A surface built from β-strands and their connecting loops poses an awkward chemical problem for a helical binder. At this site on a PqqD family protein from Mucilaginibacter, aliphatic and aromatic side chains lay among hydroxyl groups and charges. A partner had to cover the greasy parts without stranding polar groups that would otherwise be satisfied by water. All structures and changes in binding described here came from computation, and none was observed in an experiment.

The target sequence was: MEPFLLNVGKRTYKVIPSVTNQTTFSVINYSSFYTIARLTEGYWEIVEHRFGDHSIPLQEIGRHIEEHCKLS

The starting design, an 89-residue minibinder, was: SLIARIRRILRRLRRLRRESTDREFRDFLDRLISILEAALALAEAGSPKALDMIAVAREVVEIQIEERPDPTPEERRLMEEIRRRVNAL

Co-folded model of the target and the binder:
């Protein structure tokens, strides 16, 4: 699946689905990088934070990913 | 090999970082180097997750190009070289 953009609040995030794990997504904006994973419908965790801001609207980003990717 | 290609790109990026006096460009290089170092470690461990980190590296390069819409000729040349090398992975 190719990368896609999400607008969440006033920020834009680029989301890159994992090629090896359907529950895992890389999320970046200009200055920040996170790897996030879906534990179950509507519940996400941060697997890794490499650089940038200390927090993101994780569950909201996850909800938008679920909608974009038609996850159930 | 993928490992050899990642090592070559890292060597080039580290040289560019040492030579640059542009704070924004150095910060971009730090982000890209960090991602590619993670990709290298994963590749050395035999993990297919190296491919995920390479995809992230490609997008970090694209974001930098988009956020700098009026580069100098030299900045344009360097970013095109970096994009080419990362995309070739």
């Amino acid at each position: 699946m190719e990368p896609f953009l999400l607008n969440v609040g006033k920020r834009t995030y680029k989301v890159i689905p994992s090629v090896t794990n359907q529950t895992t997504f890389s999320v970046i904006n200009y200055s920040s990088f996170y790897t996030i994973a879906r534990l179950t419908e509507g519940y996400w965790e941060i697997v890794e934070h490499r650089f940038g801001d200390h927090s993101i609207p994780l569950q909201e980003i996850g909800r938008h990913i679920e909608e974009h990717c038609k996850l159930s | 090999s993928l490992i050899a290609r990642i090592r070559r790109i890292l060597r080039r990026l580290r040289r560019l970082r040492r030579e640059s006096t542009d704070r924004e460009f150095r910060d971009f290089l730090d982000r890209l180097i960090s991602i590619l170092e993670a990709a290298l470690a994963l590749a050395e461990a035999g993990s297919p997750k190296a491919l995920d980190m390479i995809a992230v590296a490609r997008e970090v390069v694209e974001i930098q190009i988009e956020e700098r819409p009026d580069p100098t000729p030299e900045e344009r040349r360097l970013m095109e070289e970096i994009r080419r090398r990362v995309n070739a992975l």

The binder presented its second and third helices to the target. From helix 2, R31 and I35 leaned against the target's F51. Along helix 3, P48, L51 and D52 met the target loop running from S18 to T20, while M53 and V56 covered the target's F33, with V56 also reaching I16. Farther along, binder E59 formed a salt bridge with the target's K14, and binder I63 and E67 lay against the target's Y30. Each variant was compared with the parent sequence, meaning the best design up to that point.

The first variant changed D to Q at position 52, and predicted binding was much weaker. In helix 3, the aspartate had hydrogen bonded to the target's S18 and the backbone of V19. Glutamine kept the V19 bond and reached the target's S26 and the backbone of I16, but lost the bond to S18. The short, charged carboxylate probably suited this loop better than a longer, neutral amide, whatever new partners the amide found.

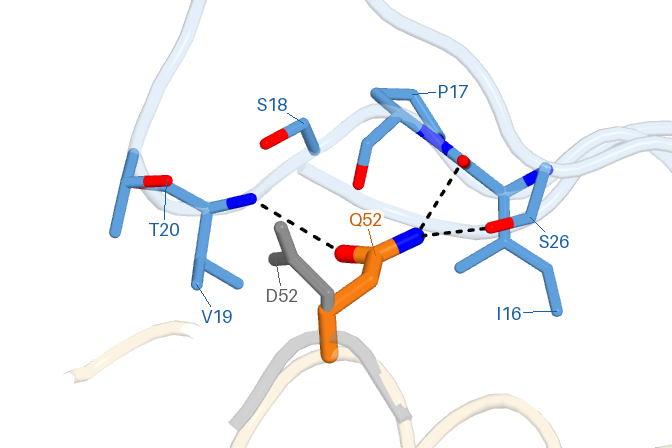
D to Q at position 52 beside target S18, V19 and S26, with the old side chain gray, the new one orange and target residues blue. In every panel, a dashed line is a polar contact in that particular model; the text follows the consensus of the predictions, so the two can differ.

Changing A to S at position 38, V to F at position 56 and E to Y at position 67 was predicted to impair binding severely. The variant could not be placed reliably on the target, so its contacts were unknown. Binder V56 had fitted against the target's I16 and F33, where a phenyl ring may have been too bulky. The mutations near the target's R50 and Y30 could also have contributed.

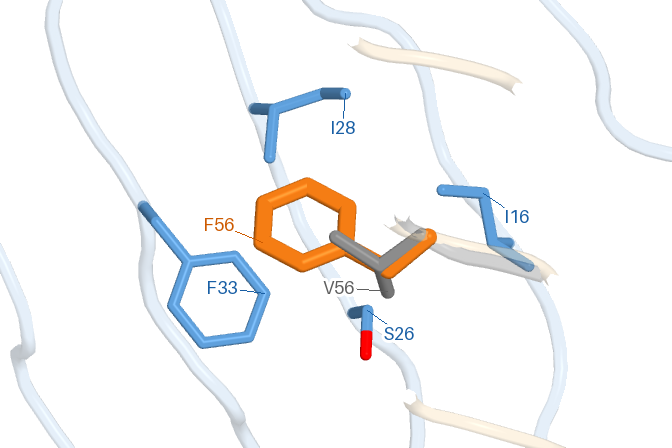
V to F at position 56, with the variant laid onto the earlier pose, near target I16, I28 and F33.

With E to H at position 24, predicted binding was essentially unchanged. Both side chains only grazed the target's Y30 from helix 2, which suggested that little depended on the negative charge. The parent sequence was kept.

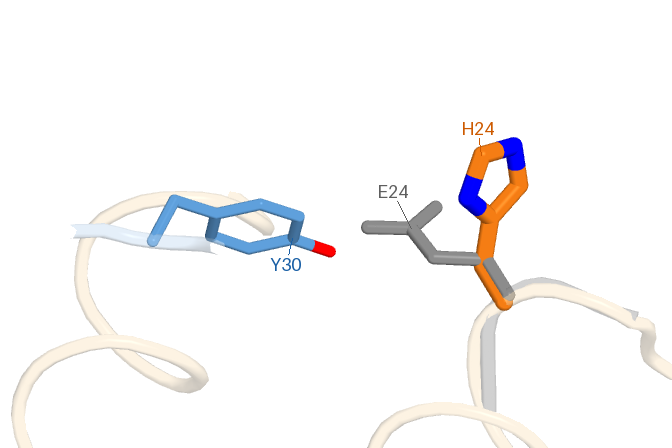
E to H at position 24, near target Y30.

The next variant combined L to H at position 36 with A to L at position 38, and predicted binding was stronger. Position 36 had no persistent target contact with either residue. At position 38, alanine had hardly reached the target's R50, whereas leucine lay against both E48 and R50. Charged side chains have nonpolar stems, and a leucine can shelter these while leaving the tips in water. Binder S34, I35 and I63 also gained contacts with the target's F51, F33 and N29, respectively. The leucine was the likelier cause, although it was not tested alone, and both mutations entered the parent sequence.

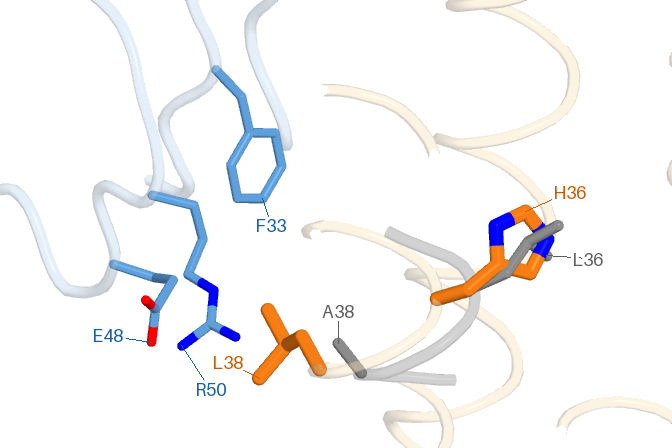
A to L at position 38 and L to H at position 36, with target F33, E48 and R50.

Predicted binding became far weaker with I to S at position 35, D to N at position 52 and I to L at position 63. No dependable model of the complex emerged. Serine removed much of a side chain that had covered the target's F33 and F51, asparagine removed the charge beside its S18 loop, and leucine changed the shape presented to its I28, N29 and Y30. Any of these could have been responsible.

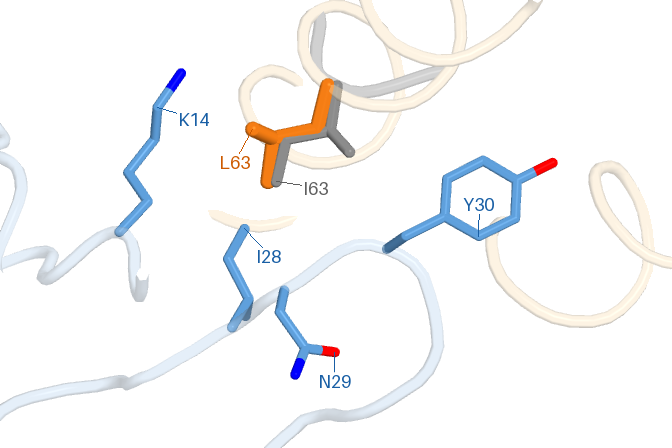
I to L at position 63, with the variant laid onto the earlier pose, near target I28, N29 and Y30.

A variant carrying L to I at position 38, R to A at position 68 and M to Q at position 79 was predicted to bind much more weakly. Isoleucine still met the target's R50 but no longer E48, and binder S34 and I35 lost their contacts with the target's F51 and F33, respectively. Branching closer to the backbone may have spoiled the fit of helix 2. However, A68 in a binder loop, which just brushed the target's Y30, and Q79 in helix 4, away from the interface, might have affected the fold.

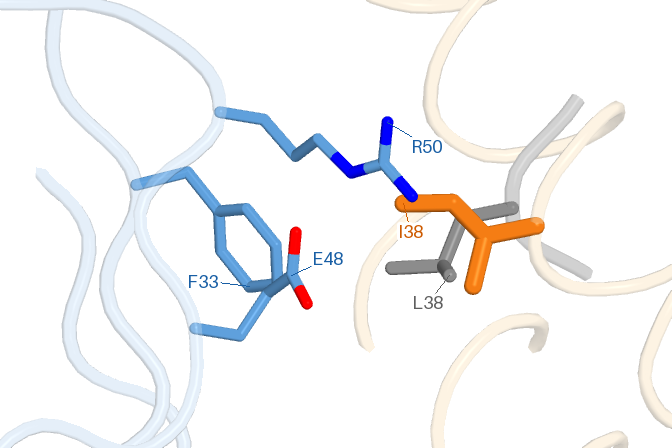
L to I at position 38, facing target F33, E48 and R50.

E to D at positions 24 and 37, together with I to T at position 63, was predicted to impair binding. The aspartates behaved like the glutamates in this parent, with position 24 hydrogen bonding to the target's Y30 and position 37 skimming its R50. Threonine retained contact with the target's Y30 but gave up I28 and N29. The smaller, more polar side chain probably left this patch poorly covered, and a new salt bridge from binder E66 to target K14 did not rescue the variant.

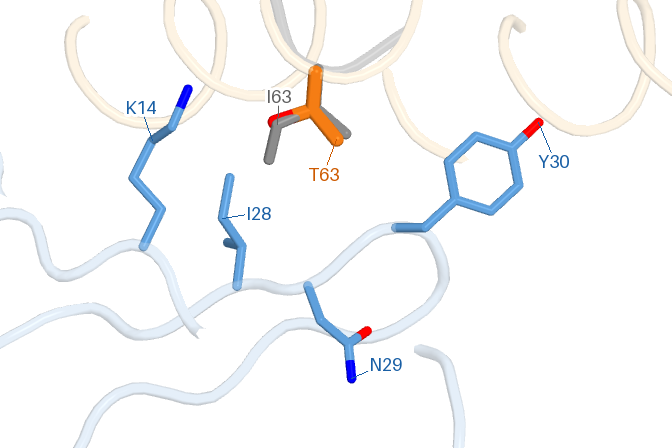
I to T at position 63, beside target I28, N29 and Y30.

Changing E to M at position 24 made no appreciable difference to predicted binding. Methionine replaced the hydrogen bond to the target's Y30 with a glancing contact. Such a bond, if exposed to competing water, may be worth little. The parent sequence stayed as it was.

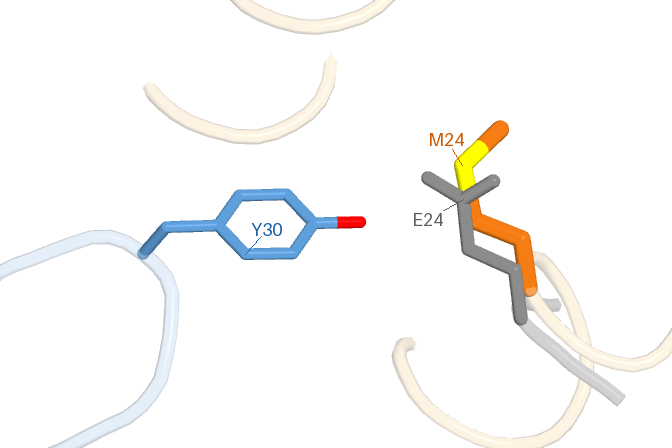
E to M at position 24, next to target Y30.

When E to F at position 37, V to S at position 56 and E to D at position 59 were combined, predicted binding was far weaker. The binder's placement became too uncertain to assign contacts. Serine put a hydroxyl where valine had met the target's nonpolar I16 and F33, and aspartate shortened the side chain that had spanned its P3, K14 and I16. Both were plausible liabilities, although the new ring at position 37 could not be excluded.

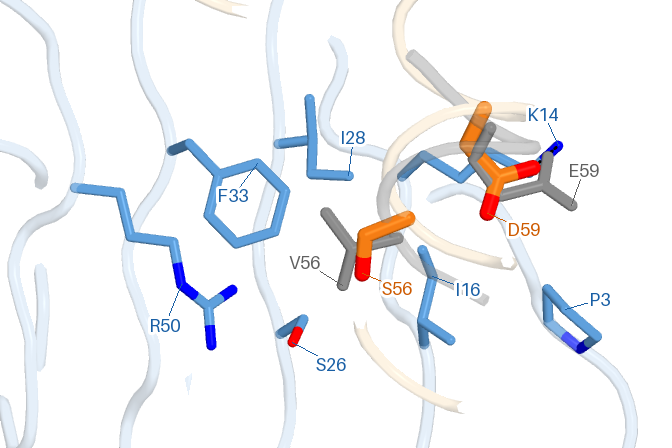
E to D at position 59 and V to S at position 56, with target P3, K14, I16 and F33.

The single mutation K to R at position 49 was predicted to improve binding. Lysine, in helix 3, had made only a faint contact with the target's T20, while arginine lightly approached the target's T35, V47 and E48. Its broad guanidinium group may have complemented the acidic E48, but no salt bridge appeared, and these slight contacts did not fully explain the gain. R49 joined the parent sequence.

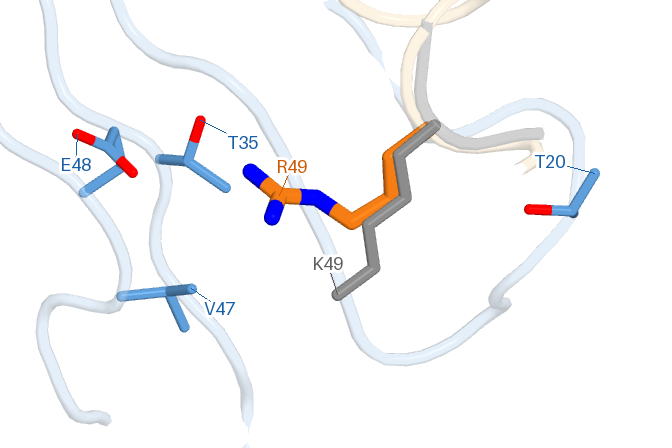
K to R at position 49, among target T20, T35, V47 and E48.

Pairing R to H at position 31 with R to F at position 68 made predicted binding much weaker. No trustworthy bound arrangement was found. In the parent, binder R31 lay along the target's S31 and F51 and hydrogen bonded to the backbone of Y30, a span that histidine was probably too short to reproduce. Binder R68 had no lasting target contact, but its replacement might also have mattered.

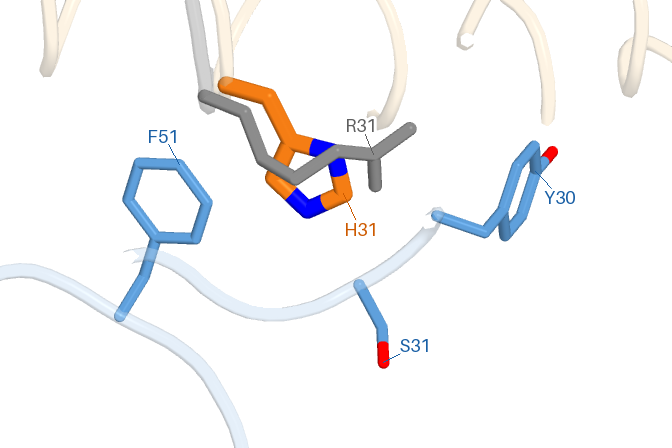
R to H at position 31, with the variant laid onto the earlier pose, near target Y30, S31 and F51.

E to D at position 24 with A to S at position 50 left predicted binding about the same. Aspartate hydrogen bonded to the target's Y30, which glutamate had not steadily contacted in this parent, while binder position 50 stayed clear of the target. Gaining this bond seemed to matter as little as losing it had, and neither mutation was kept.

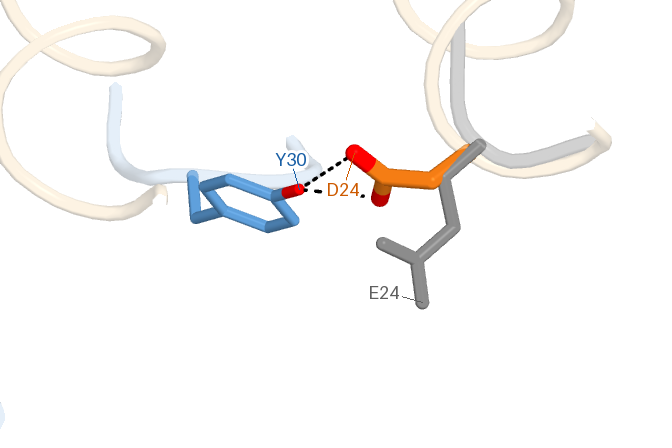
E to D at position 24, beside target Y30.

A to S at position 55 and E to D at position 59 together were predicted to impair binding greatly. Aspartate preserved the salt bridge with the target's K14 but lost the packing against P3, K14 and I16. The light contact at position 55 moved from the target's I16 to K14, and the whole binder shifted. Binder R31 traded its bond to the target's Y30 backbone for other contacts with that tyrosine, and binder L38 left the target's E48. Keeping the charge pair was not enough, perhaps because the shorter side chain could only reach it from a poorer position.

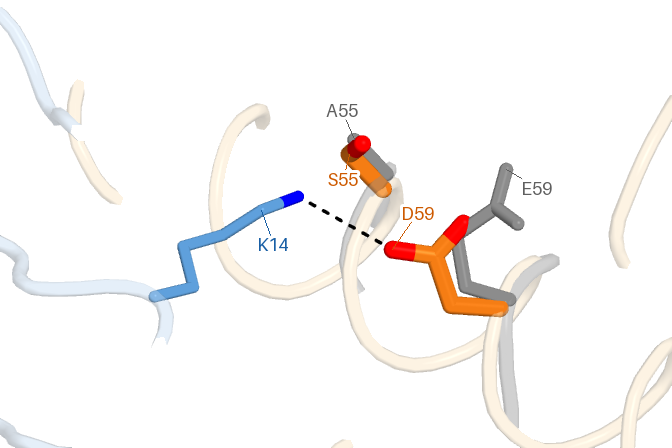
E to D at position 59 and A to S at position 55 near target K14, with the old binder laid onto the new pose.

For R to F at position 31, E to I at position 67 and R to T at position 68, predicted binding was much weaker. The complex could not be modelled with any certainty. Phenylalanine could not donate the hydrogen bond that binder R31 had made to the target's Y30 backbone. The variant also replaced binder E67, which had rested on that tyrosine, so the cause remained ambiguous.

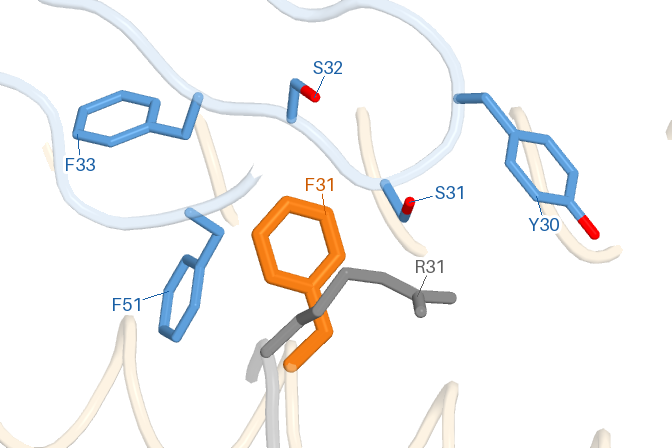
R to F at position 31, with target Y30, S31, F33 and F51.

The combination of A to I at position 55, E to H at position 59 and L to Q at position 78 gave stronger predicted binding. Histidine maintained the packing against the target's P3, K14 and I16, with a hydrogen bond to K14 in place of the salt bridge. Isoleucine lightly touched the target's V19 as well as I16, and Q78 in helix 4 stayed off the interface. Binder I63 gained contact with the target's K14, and binder Q64 with its Y30. Set beside the aspartate variants, this suggested that covering the patch mattered more than charge at position 59. No mutation could be credited alone, and all three passed into the parent sequence.

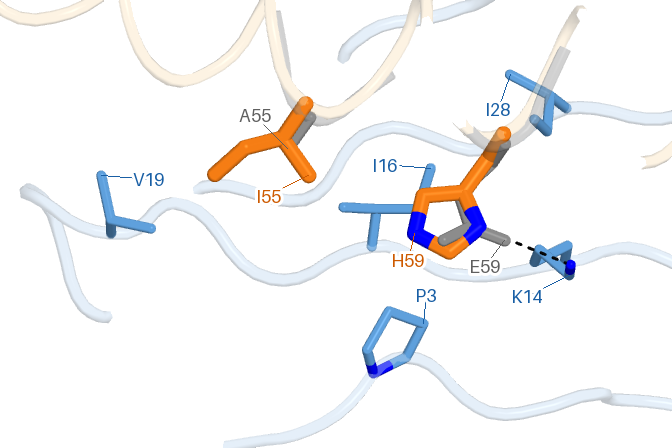
E to H at position 59 and A to I at position 55, against target P3, K14, I16 and V19.

Changing E to I at position 24 and R to L at position 31 was predicted to weaken binding sharply. Leucine still lay against the target's S31 and F51, but the hydrogen bonds from both positions to Y30 disappeared. Helix 2 gained some contacts, yet binder S34 lost its backbone bond to the target's R50, I35 left the target's F51, and L38 left R50. Since position 24 had tolerated other replacements, losing the arginine was the more likely cause.

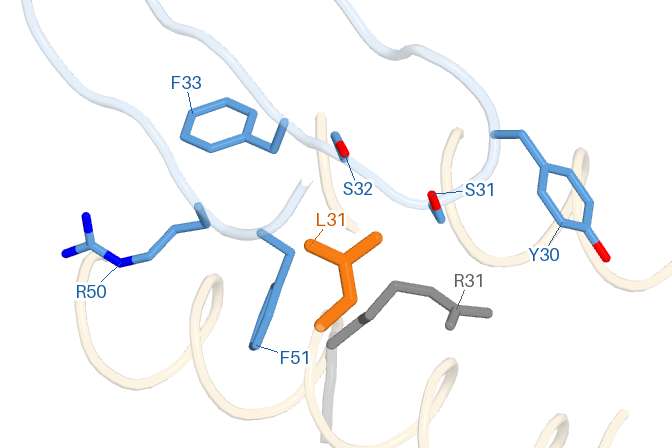
R to L at position 31, near target Y30, S31, R50 and F51.

With R to W at position 31, M to Q at position 53 and Q to E at position 64, predicted binding was far weaker. The binder had no well-defined position on the target. Tryptophan put a rigid ring in place of the flexible arginine, glutamine brought polarity to the target's F33, and glutamate added charge where binder Q64 had hydrogen bonded to the target's Y30. Their effects could not be separated.

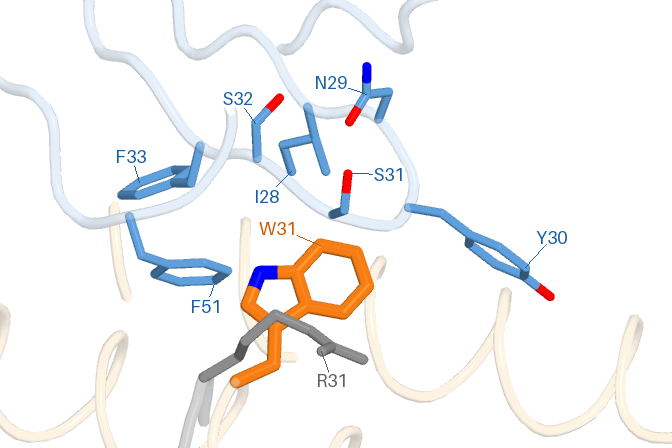
R to W at position 31, among target Y30, S31, F33 and F51.

The best design overall was the parent sequence carrying H36, L38, R49, I55, H59 and Q78. Its interface was modelled with confidence, and its predicted binding was much stronger than that of the starting design.

Its sequence was: SLIARIRRILRRLRRLRRESTDREFRDFLDRLISIHELALALAEAGSPRALDMIIVARHVVEIQIEERPDPTPEERRQMEEIRRRVNAL

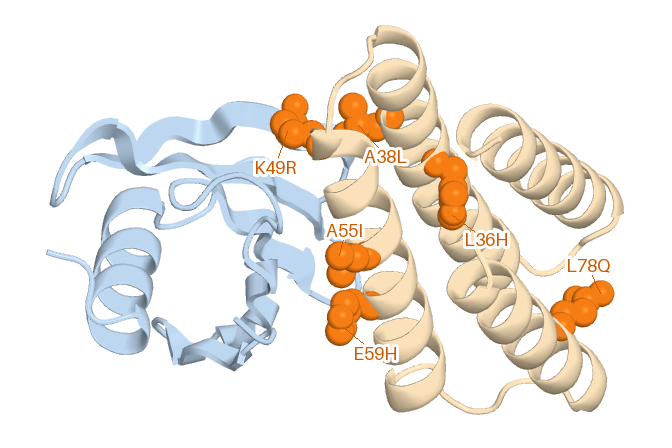
The whole final complex, with the target pale blue, the binder pale orange and side chains that differ from the start shown as orange spheres.

Taken together, the predictions favored a nonpolar center, with binder I35, L38, M53 and V56 gathered around the target's F33 and L38 extending to its E48 and R50. Beside this, they favored isoleucine at position 63 over the target's I28, N29 and Y30, and a side chain at position 59 able to cover the target's P3, K14 and I16, as glutamate and histidine did. The preferred polar residues were aspartate at position 52 for the target's S18 loop, arginine at position 49, and arginine at position 31 for the target's Y30 backbone and F51. Position 24 appeared permissive.

The predictions argued against glutamine at position 52. More tentatively, because these came with other mutations, they disfavored replacing R31, shortening position 59, using isoleucine at position 38, forcing a ring into position 56, or putting polar side chains at positions 35, 53, 56 and 63.